The target was a thioesterase family protein from Pseudomonadota, possibly a single domain of a longer chain. Its sequence: MSEQRPVPAPRSIFNLFYDLSTRWADNDMYGHVNNVVFYAYFDTVVNRYLIEEGGMRPGVDPVVGYVVSSSANYFASIAHPAEIVCGLRVVRLGAKSCTWEIGVFLENDEESRVTGRFTHAFVDTTTGASAEIPEPLRRVLQKLT

The site lay mainly along the edge of a β-sheet and across neighbouring strands, bordered by loops and a helix.

The starting design was a 63-residue minibinder: SRWRLILENGRYEGTMKDGFALFKNIDDTPYSQSAVAIPAKDMEDAAKKVKEYFEDAEIEEIN

Computed backbone of the complex, before any changes:
């Protein structure tokens, strides 16, 4: 069992960044981005990478990555209006699964305010069976390791 | 039966529900949230998939 507490991720460990703008609706009534909204940011940026760089075609490709594990650590709040930057990296790349790490930063932050991890497991949607990561996706995931 | 899953970020306890093995992280705090959900026929199938998806995972039936 690990004894270490989670700590913010340094901005410098990420290989790629996507800009996002918050929305009025992202804030809860207490004036900060609701924790559940960060999961939407994570999902948005990992799939953006797979689509734009990997050629993934949602609803068309027969082999799909499902999120089988998710986690987030919340170190500091963010409030709309904000321009945020999401850093992406791949912390593990297996034959049939991969694990992303996402760091959420404001423009000038050097440490993440929120850090998330998603594990995608790939499944053939026509059979329901586990499947190997499609080659085009593997190639672009390797670039973020 | 109950099932325990150990990942790097904590200990999880899980059961089958609606075609998924659902594991709740018992080590979560108010400042962390974690979940594992594996599409599977039963927990034995889920355990096999967990070993496939998570290189260093430990999973076992308890009680």
């Amino acid at each position: 069992m690990s004894e270490q507490r989670p700590v913010p991720a340094p901005r410098s460990i990420f290989n790629l960044f996507y800009d996002l703008s918050t929305r009025w609706a992202d804030n809860d009534m207490y004036g900060h981005v609701n924790n559940v909204v960060f999961y939407a940011y994570f999902d948005t940026v990992v799939n953006r990478y797979l689509i734009e760089e990997g050629g993934m075609r949602p609803g068309v490709d027969p082999v799909v990555g499902y999120v089988v594990s998710s986690s987030a650590n919340y170190f500091a709040s963010i409030a709309h209006p904000a321009e945020i930057v999401c850093g992406l990296r791949v912390v593990r790349l297996g034959a049939k699964s991969c694990t992303w790490e996402i760091g959420v930063f404001l423009e000038n932050d050097e440490e993440s305010r929120v850090t998330g991890r998603f594990t995608h497991a790939f499944v053939d949607t026509t059979t329901g069976a586990s499947a190997e990561i499609p080659e085009p996706l593997r190639r672009v995931l390797q670039k973020l390791t | 039966s109950r099932w325990r899953l150990i990942l790097e970020n904590g200990r999880y306890e899980g059961t089958m529900k609606d075609g998924f093995a659902l594991f709740k992280n018992i080590d979560d705090t108010p400042y962390s949230q974690s979940a594992v959900a594996i599409p599977a026929k039963d927990m034995e199938d889920a355990a096999k998939k967990v070993k496939e998806y998570f290189e260093d995972a430990e999973i076992e039936e308890i009680n």

At the outset, the binder's fourth strand paired through its backbone with the target's strand from Val68 to Tyr74. The end of the binder's helix and the following loop rested near the target's Arg92, Lys96 and Ser97. All the structures and outcomes here came from computation, and none was measured. Each round modified the baseline, meaning the best design so far, and was judged against it. Substitutions always refer to binder residues.

In the first round, once Phe54→Ala was made, the binder was predicted to grip the target far more loosely. This loop phenylalanine had rested against the target's Ser69 and Thr119, and with alanine no reliable bound arrangement emerged. A methyl group presumably could not cover the surface that the ring had covered.

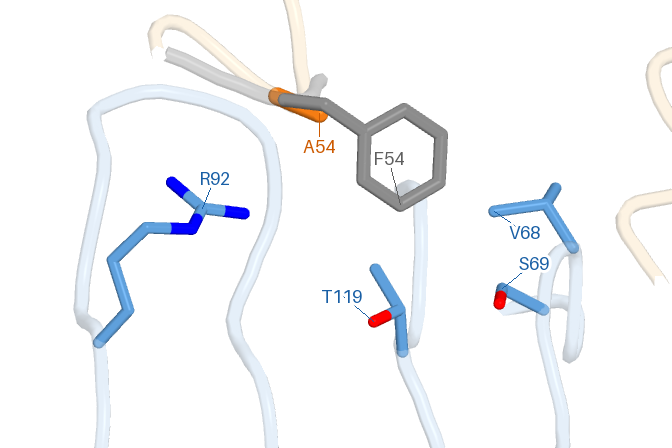
Phe54→Ala, laid onto the earlier pose near the target's Ser69 and Thr119, with the old side chain gray, the new one orange and target residues blue. Here and below, any dashes link polar atoms that lie close in one sampled model; some don't hold up in repeat predictions, and the text doesn't count them.

Next came Glu55→Asp, and predicted binding moved upward. In the same loop, glutamate had only grazed the target's Arg92, whereas aspartate lay against it and formed a salt bridge. The shorter side chain apparently put the same charge in a better place. Although the binder's Ile38 lost contact with the target's Val68, this became the baseline.

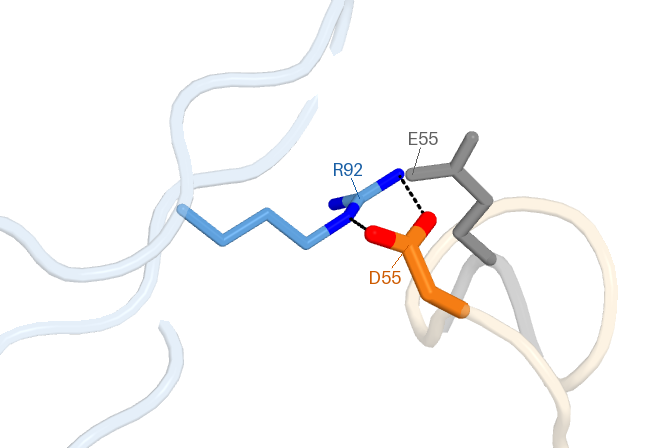
Glu55→Asp beside the target's Arg92.

Round three combined Phe54→Thr with Asp55→Gly, and the variant was modelled to associate much less readily. Threonine lost the ring's contacts with the target's Ser69 and Thr119, and glycine had no side chain to pair with Arg92. Either loss could have been costly, and both substitutions were dropped.

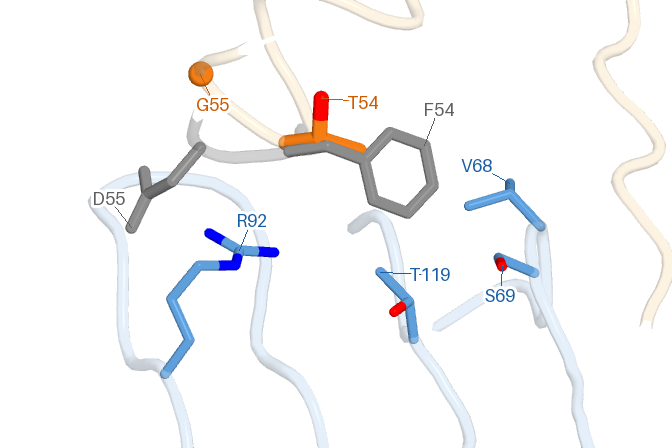
Phe54→Thr and Asp55→Gly near the target's Ser69, Arg92 and Thr119.

With Tyr53→Gln, predicted affinity fell sharply. At the end of the binder's helix, tyrosine had lain against the target's Ser97 and Ala121 and hydrogen-bonded to Ser130, while its backbone bonded to Arg92 and Ser97. Glutamine kept only the Ala121 contact and the backbone bond to Ser97. I took this to mean that a flexible polar chain was a poor replacement for a broad ring here.

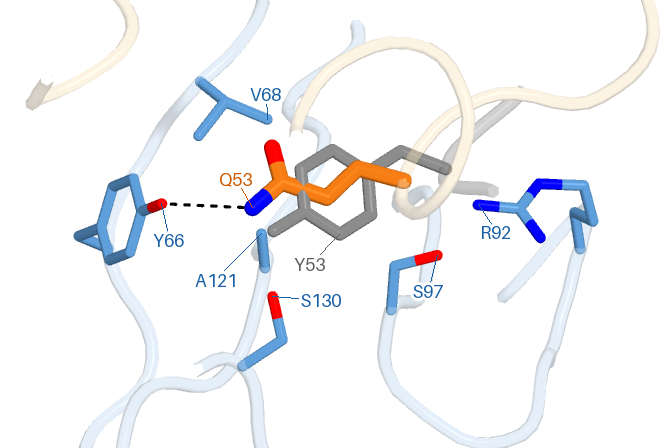
Tyr53→Gln among the target's Arg92, Ser97, Ala121 and Ser130.

After Ala35→His, the binder was expected to hold on about as tightly as the baseline. This strand residue kept its backbone pairing with the target's Ser70 and added a backbone hydrogen bond to Ser69, while contacts nearby came and went. Pairing through the main chain probably left some freedom in the side chain. The baseline stayed as it was.

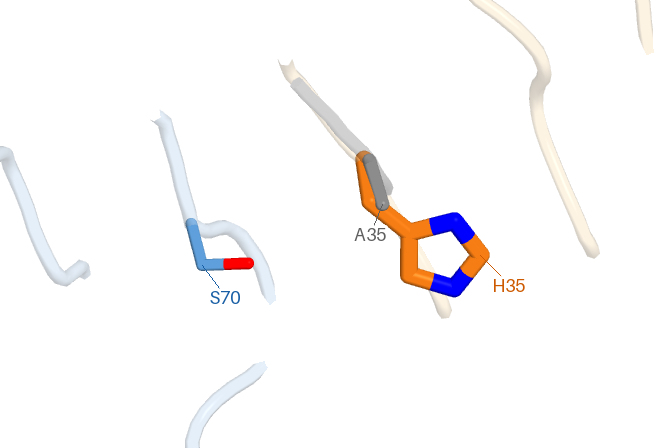
Ala35→His opposite the target's Ser70.

For Glu52→Asp with Phe54→Gln, the predicted direction was steeply downward. Glutamate, on the binder's helix, had formed a salt bridge with the target's Lys96, which the shorter aspartate did not keep. Glutamine only brushed Ser69 and Thr119. Lost reach and lost ring packing were both plausible causes, and this round could not separate them.

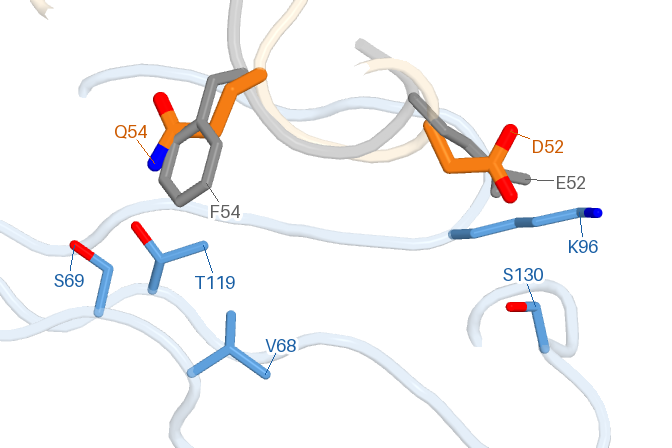
Glu52→Asp and Phe54→Gln near the target's Lys96, Ser69 and Thr119.

The variant carrying Ser34→Asn and Val36→Ile was computed to associate far less readily. Yet these strand positions still lay against the target's Ser71 and Ser69, respectively. Larger side chains may have crowded the paired strands, but the contacts did not explain the result.

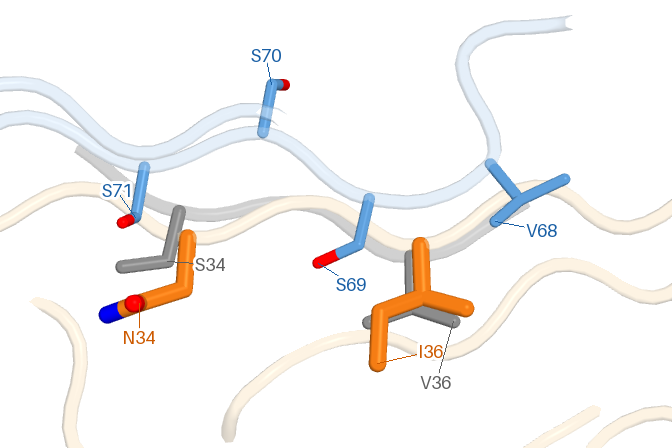
Ser34→Asn and Val36→Ile along the target's strand from Val68 to Ser71.

In round eight, Glu8→Asp left predicted affinity essentially unchanged. Glutamate had reached from a binder loop to form a salt bridge with the target's Arg117, and aspartate made no lasting contact. That bridge seemed dispensable, perhaps because an exposed ion pair gains little over contact with water. The baseline kept its glutamate.

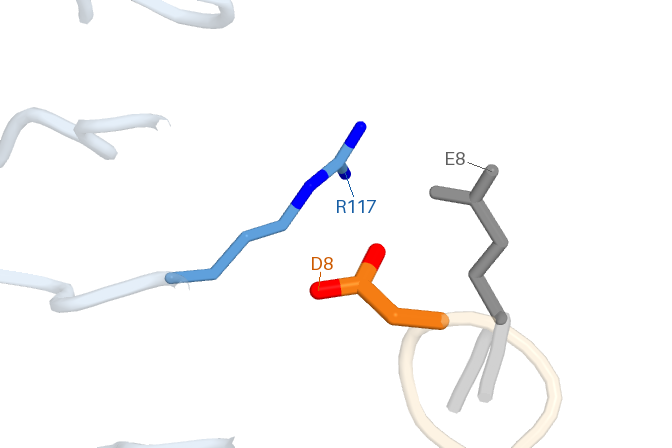
Glu8→Asp near the target's Arg117.

Once Tyr53→Ser and Asp55→Tyr were made, the modelled grip was far looser. No dependable pose remained to inspect. The pair removed both the ring that had lain on the target's Ser97 and Ala121 and the charge that had met Arg92, so either could have been responsible.

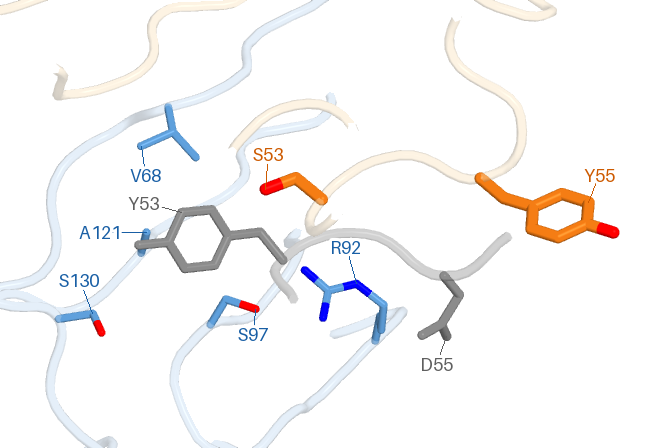
Tyr53→Ser and Asp55→Tyr with the target's Arg92, Ser97, Ala121 and Ser130.

Glu52→Leu together with Asp55→Leu sent predicted binding a long way down. The salt bridges to the target's Lys96 and Arg92 disappeared, and the leucines merely skimmed Ser130 and Arg92. This positively charged rim appeared to suit acids better than hydrocarbon, though I could not say which acid mattered more.

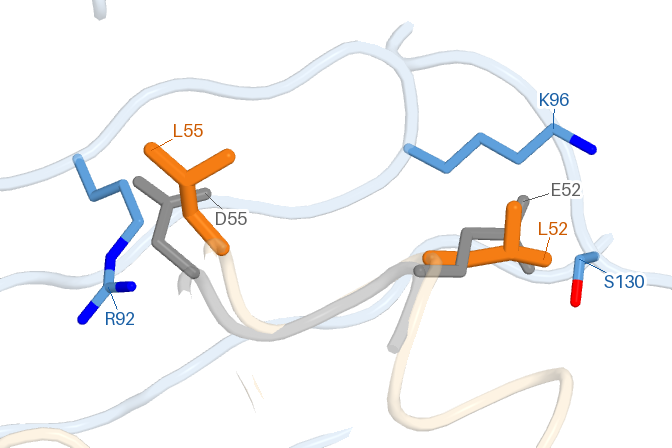
Glu52→Leu and Asp55→Leu near the target's Arg92, Lys96 and Ser130.

Round eleven paired Ala35→His with Tyr53→Trp, and this variant was predicted to associate more readily. Histidine kept the backbone pairing with the target's Ser70. Tryptophan preserved tyrosine's contacts and extended the packing to Val68, Lys96, Val123 and Ser130. Its larger ring system seemed to fill this partly hydrophobic patch while still offering a hydrogen bond. Since histidine alone had made little difference, tryptophan was the likelier source of the gain, although it was never tried alone. Both entered the baseline.

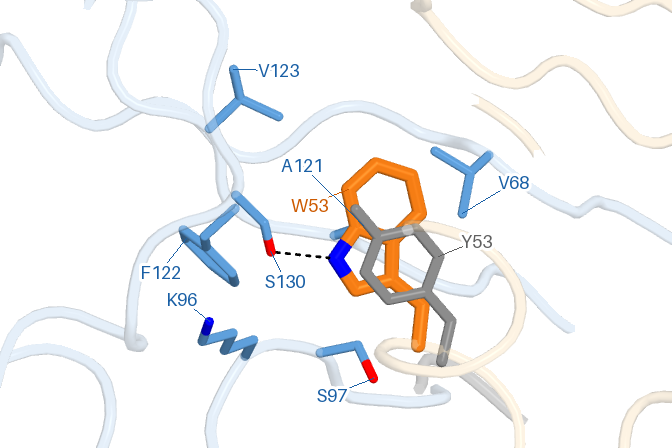
Tyr53→Trp among the target's Val68, Lys96, Ser97, Ala121, Val123 and Ser130.

With Tyr31→Leu and Trp53→His, computed affinity decreased greatly. The variant had no trustworthy bound pose. The loop residue Tyr31 had paired with the target's Tyr74 through its backbone, which leucine could in principle also do. I therefore suspected the small, polar histidine of underfilling tryptophan's place, but the two effects were not separated.

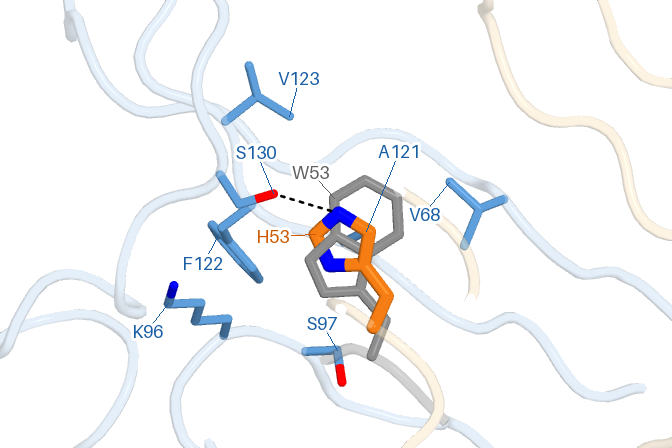
Trp53→His with the target's Val68, Ser97, Ala121, Val123 and Ser130.

After Gln33→His and Phe54→Ile, the binder was expected to grip more loosely. On the strand, histidine kept the pairing with the target's Ala72 and added hydrogen bonds to Tyr39. Isoleucine only grazed Ser69, where phenylalanine had by now been covering Val68, Ser69 and Thr119. A branched hydrophobic chain seemed not to reproduce the flat ring's fit, though histidine's share in the outcome was unknown.

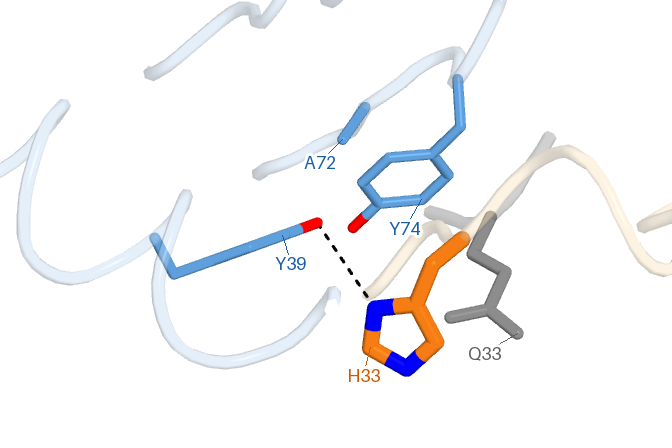
Gln33→His near the target's Tyr39, Ala72 and Tyr74.

For Ser32→Gly with Trp53→Phe, predicted binding went down. Glycine gave up the strand serine's hydrogen bond to the target's Asn73, and may also have made the strand more flexible. Phenylalanine kept much of tryptophan's packing, but lost Val68, Val123 and the hydrogen bond to Ser130. Either change could have contributed, and neither was kept.

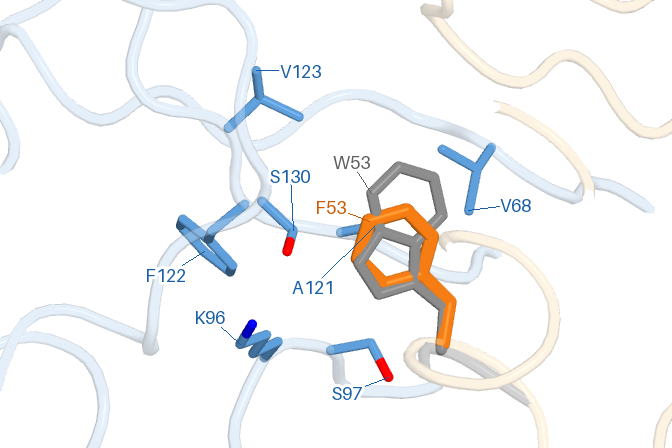
Trp53→Phe among the target's Val68, Lys96, Ala121, Val123 and Ser130.

The Ser32→Ala and Phe54→Asp variant was modelled to associate much less readily. It found no convincing pose. Alanine lacked the hydroxyl that had bonded to the target's Asn73, and aspartate put a charge where a ring had covered Val68, Ser69 and Thr119. The latter fitted the earlier results at position 54, although it was not isolated here.

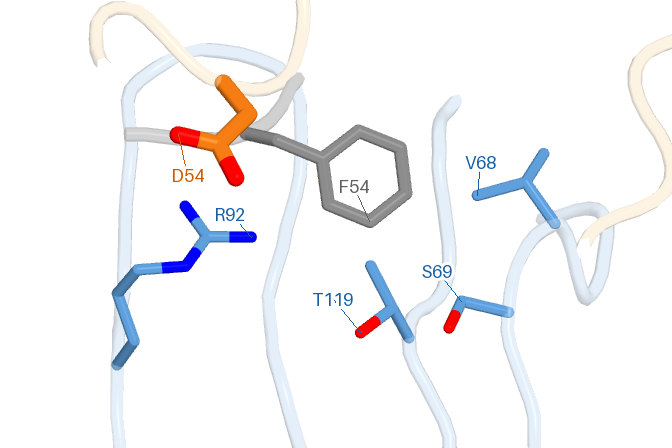
Phe54→Asp with the target's Val68, Ser69, Arg92 and Thr119.

In round sixteen, with Asn9→Asp and Asp28→Asn, predicted affinity increased. Both positions sat in binder loops. Asn9 had only brushed the target's Ser71, Asp28 had made no lasting contact, and neither replacement made one. The contacts thus offered no explanation, though moving a negative charge might have affected the loops or longer-range electrostatics. The pair joined the baseline.

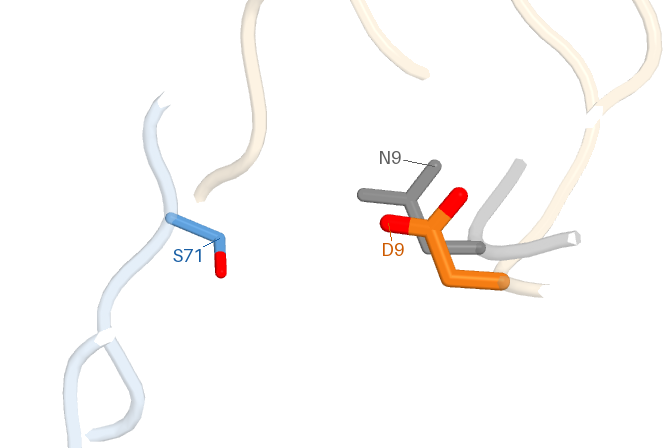
Asn9→Asp near the target's Ser71.

Once Tyr31→Asp was made, the predicted grip was about as tight as the baseline's. The backbone pairing with the target's Tyr74 survived, and the binder's Lys49 gained a hydrogen bond to the backbone of the target's Gly128. Position 31 seemed to work mainly through its main chain, which strengthened my suspicion of histidine in round twelve. Tyrosine was retained.

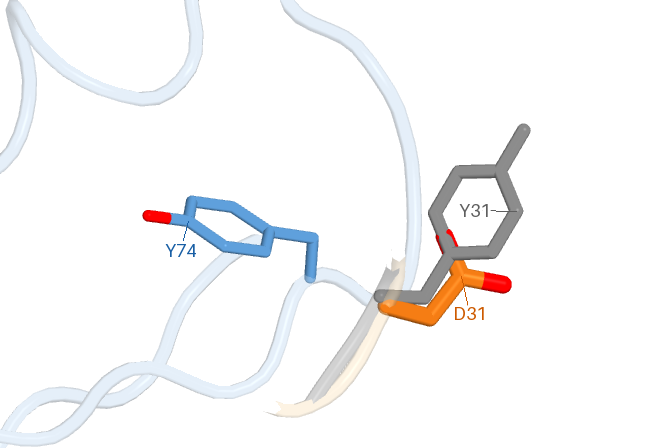
Tyr31→Asp opposite the target's Tyr74.

With Pro39→Tyr, the direction of predicted binding was downward. Proline, on the binder's fourth strand, had lightly touched the target's Val68, and tyrosine found no steady partner. So small a change in contacts explained little, though proline's rigidity may have helped shape the strand. The substitution was set aside.

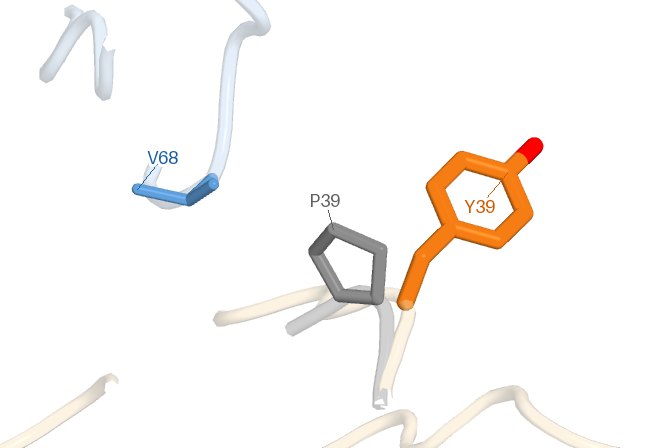
Pro39→Tyr near the target's Val68.

The best design overall was therefore the one from round sixteen, carrying Asn9→Asp, Asp28→Asn, Ala35→His, Tyr53→Trp and Glu55→Asp. It was predicted to bind far better than the starting design, and its interface was modelled with confidence.

Its sequence: SRWRLILEDGRYEGTMKDGFALFKNIDNTPYSQSHVAIPAKDMEDAAKKVKEWFDDAEIEEIN

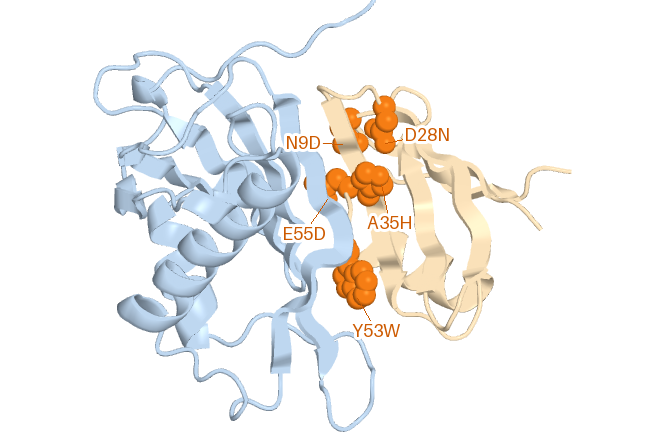
The whole final complex, with the target pale blue, the binder pale orange and the side chains that differ from the start as orange spheres.

So what did this target want? The predictions favored a binder strand running along its sheet edge, with binder positions 31, 33, 35 and 37 pairing through the backbone with the target's Tyr74, Ala72, Ser70 and Val68. Positions 31 and 35 tolerated quite different side chains. The best design also kept Ser32 for a hydrogen bond to the target's Asn73, along with Ser34, Val36 and Pro39.

The clearest side-chain preferences lay at binder positions 52 to 55, where the predictions favored two aromatic residues flanked by acids. Tryptophan at 53 spread over the target's Val68, Ala121 and Val123 and hydrogen-bonded to Ser130, while phenylalanine at 54 covered Val68, Ser69 and Thr119. Glutamate at 52 reached Lys96, and the shorter aspartate at 55 met Arg92. The more distant salt bridge to Arg117 appeared optional.

The predictions argued against small or polar replacements for either aromatic residue, against stripping away the flanking acids, against enlarging positions 34 and 36 together, and against trading Pro39 for tyrosine. Many of those changes came in pairs, so the firmest single lessons were to keep large rings at 53 and 54 and to prefer aspartate over glutamate at 55.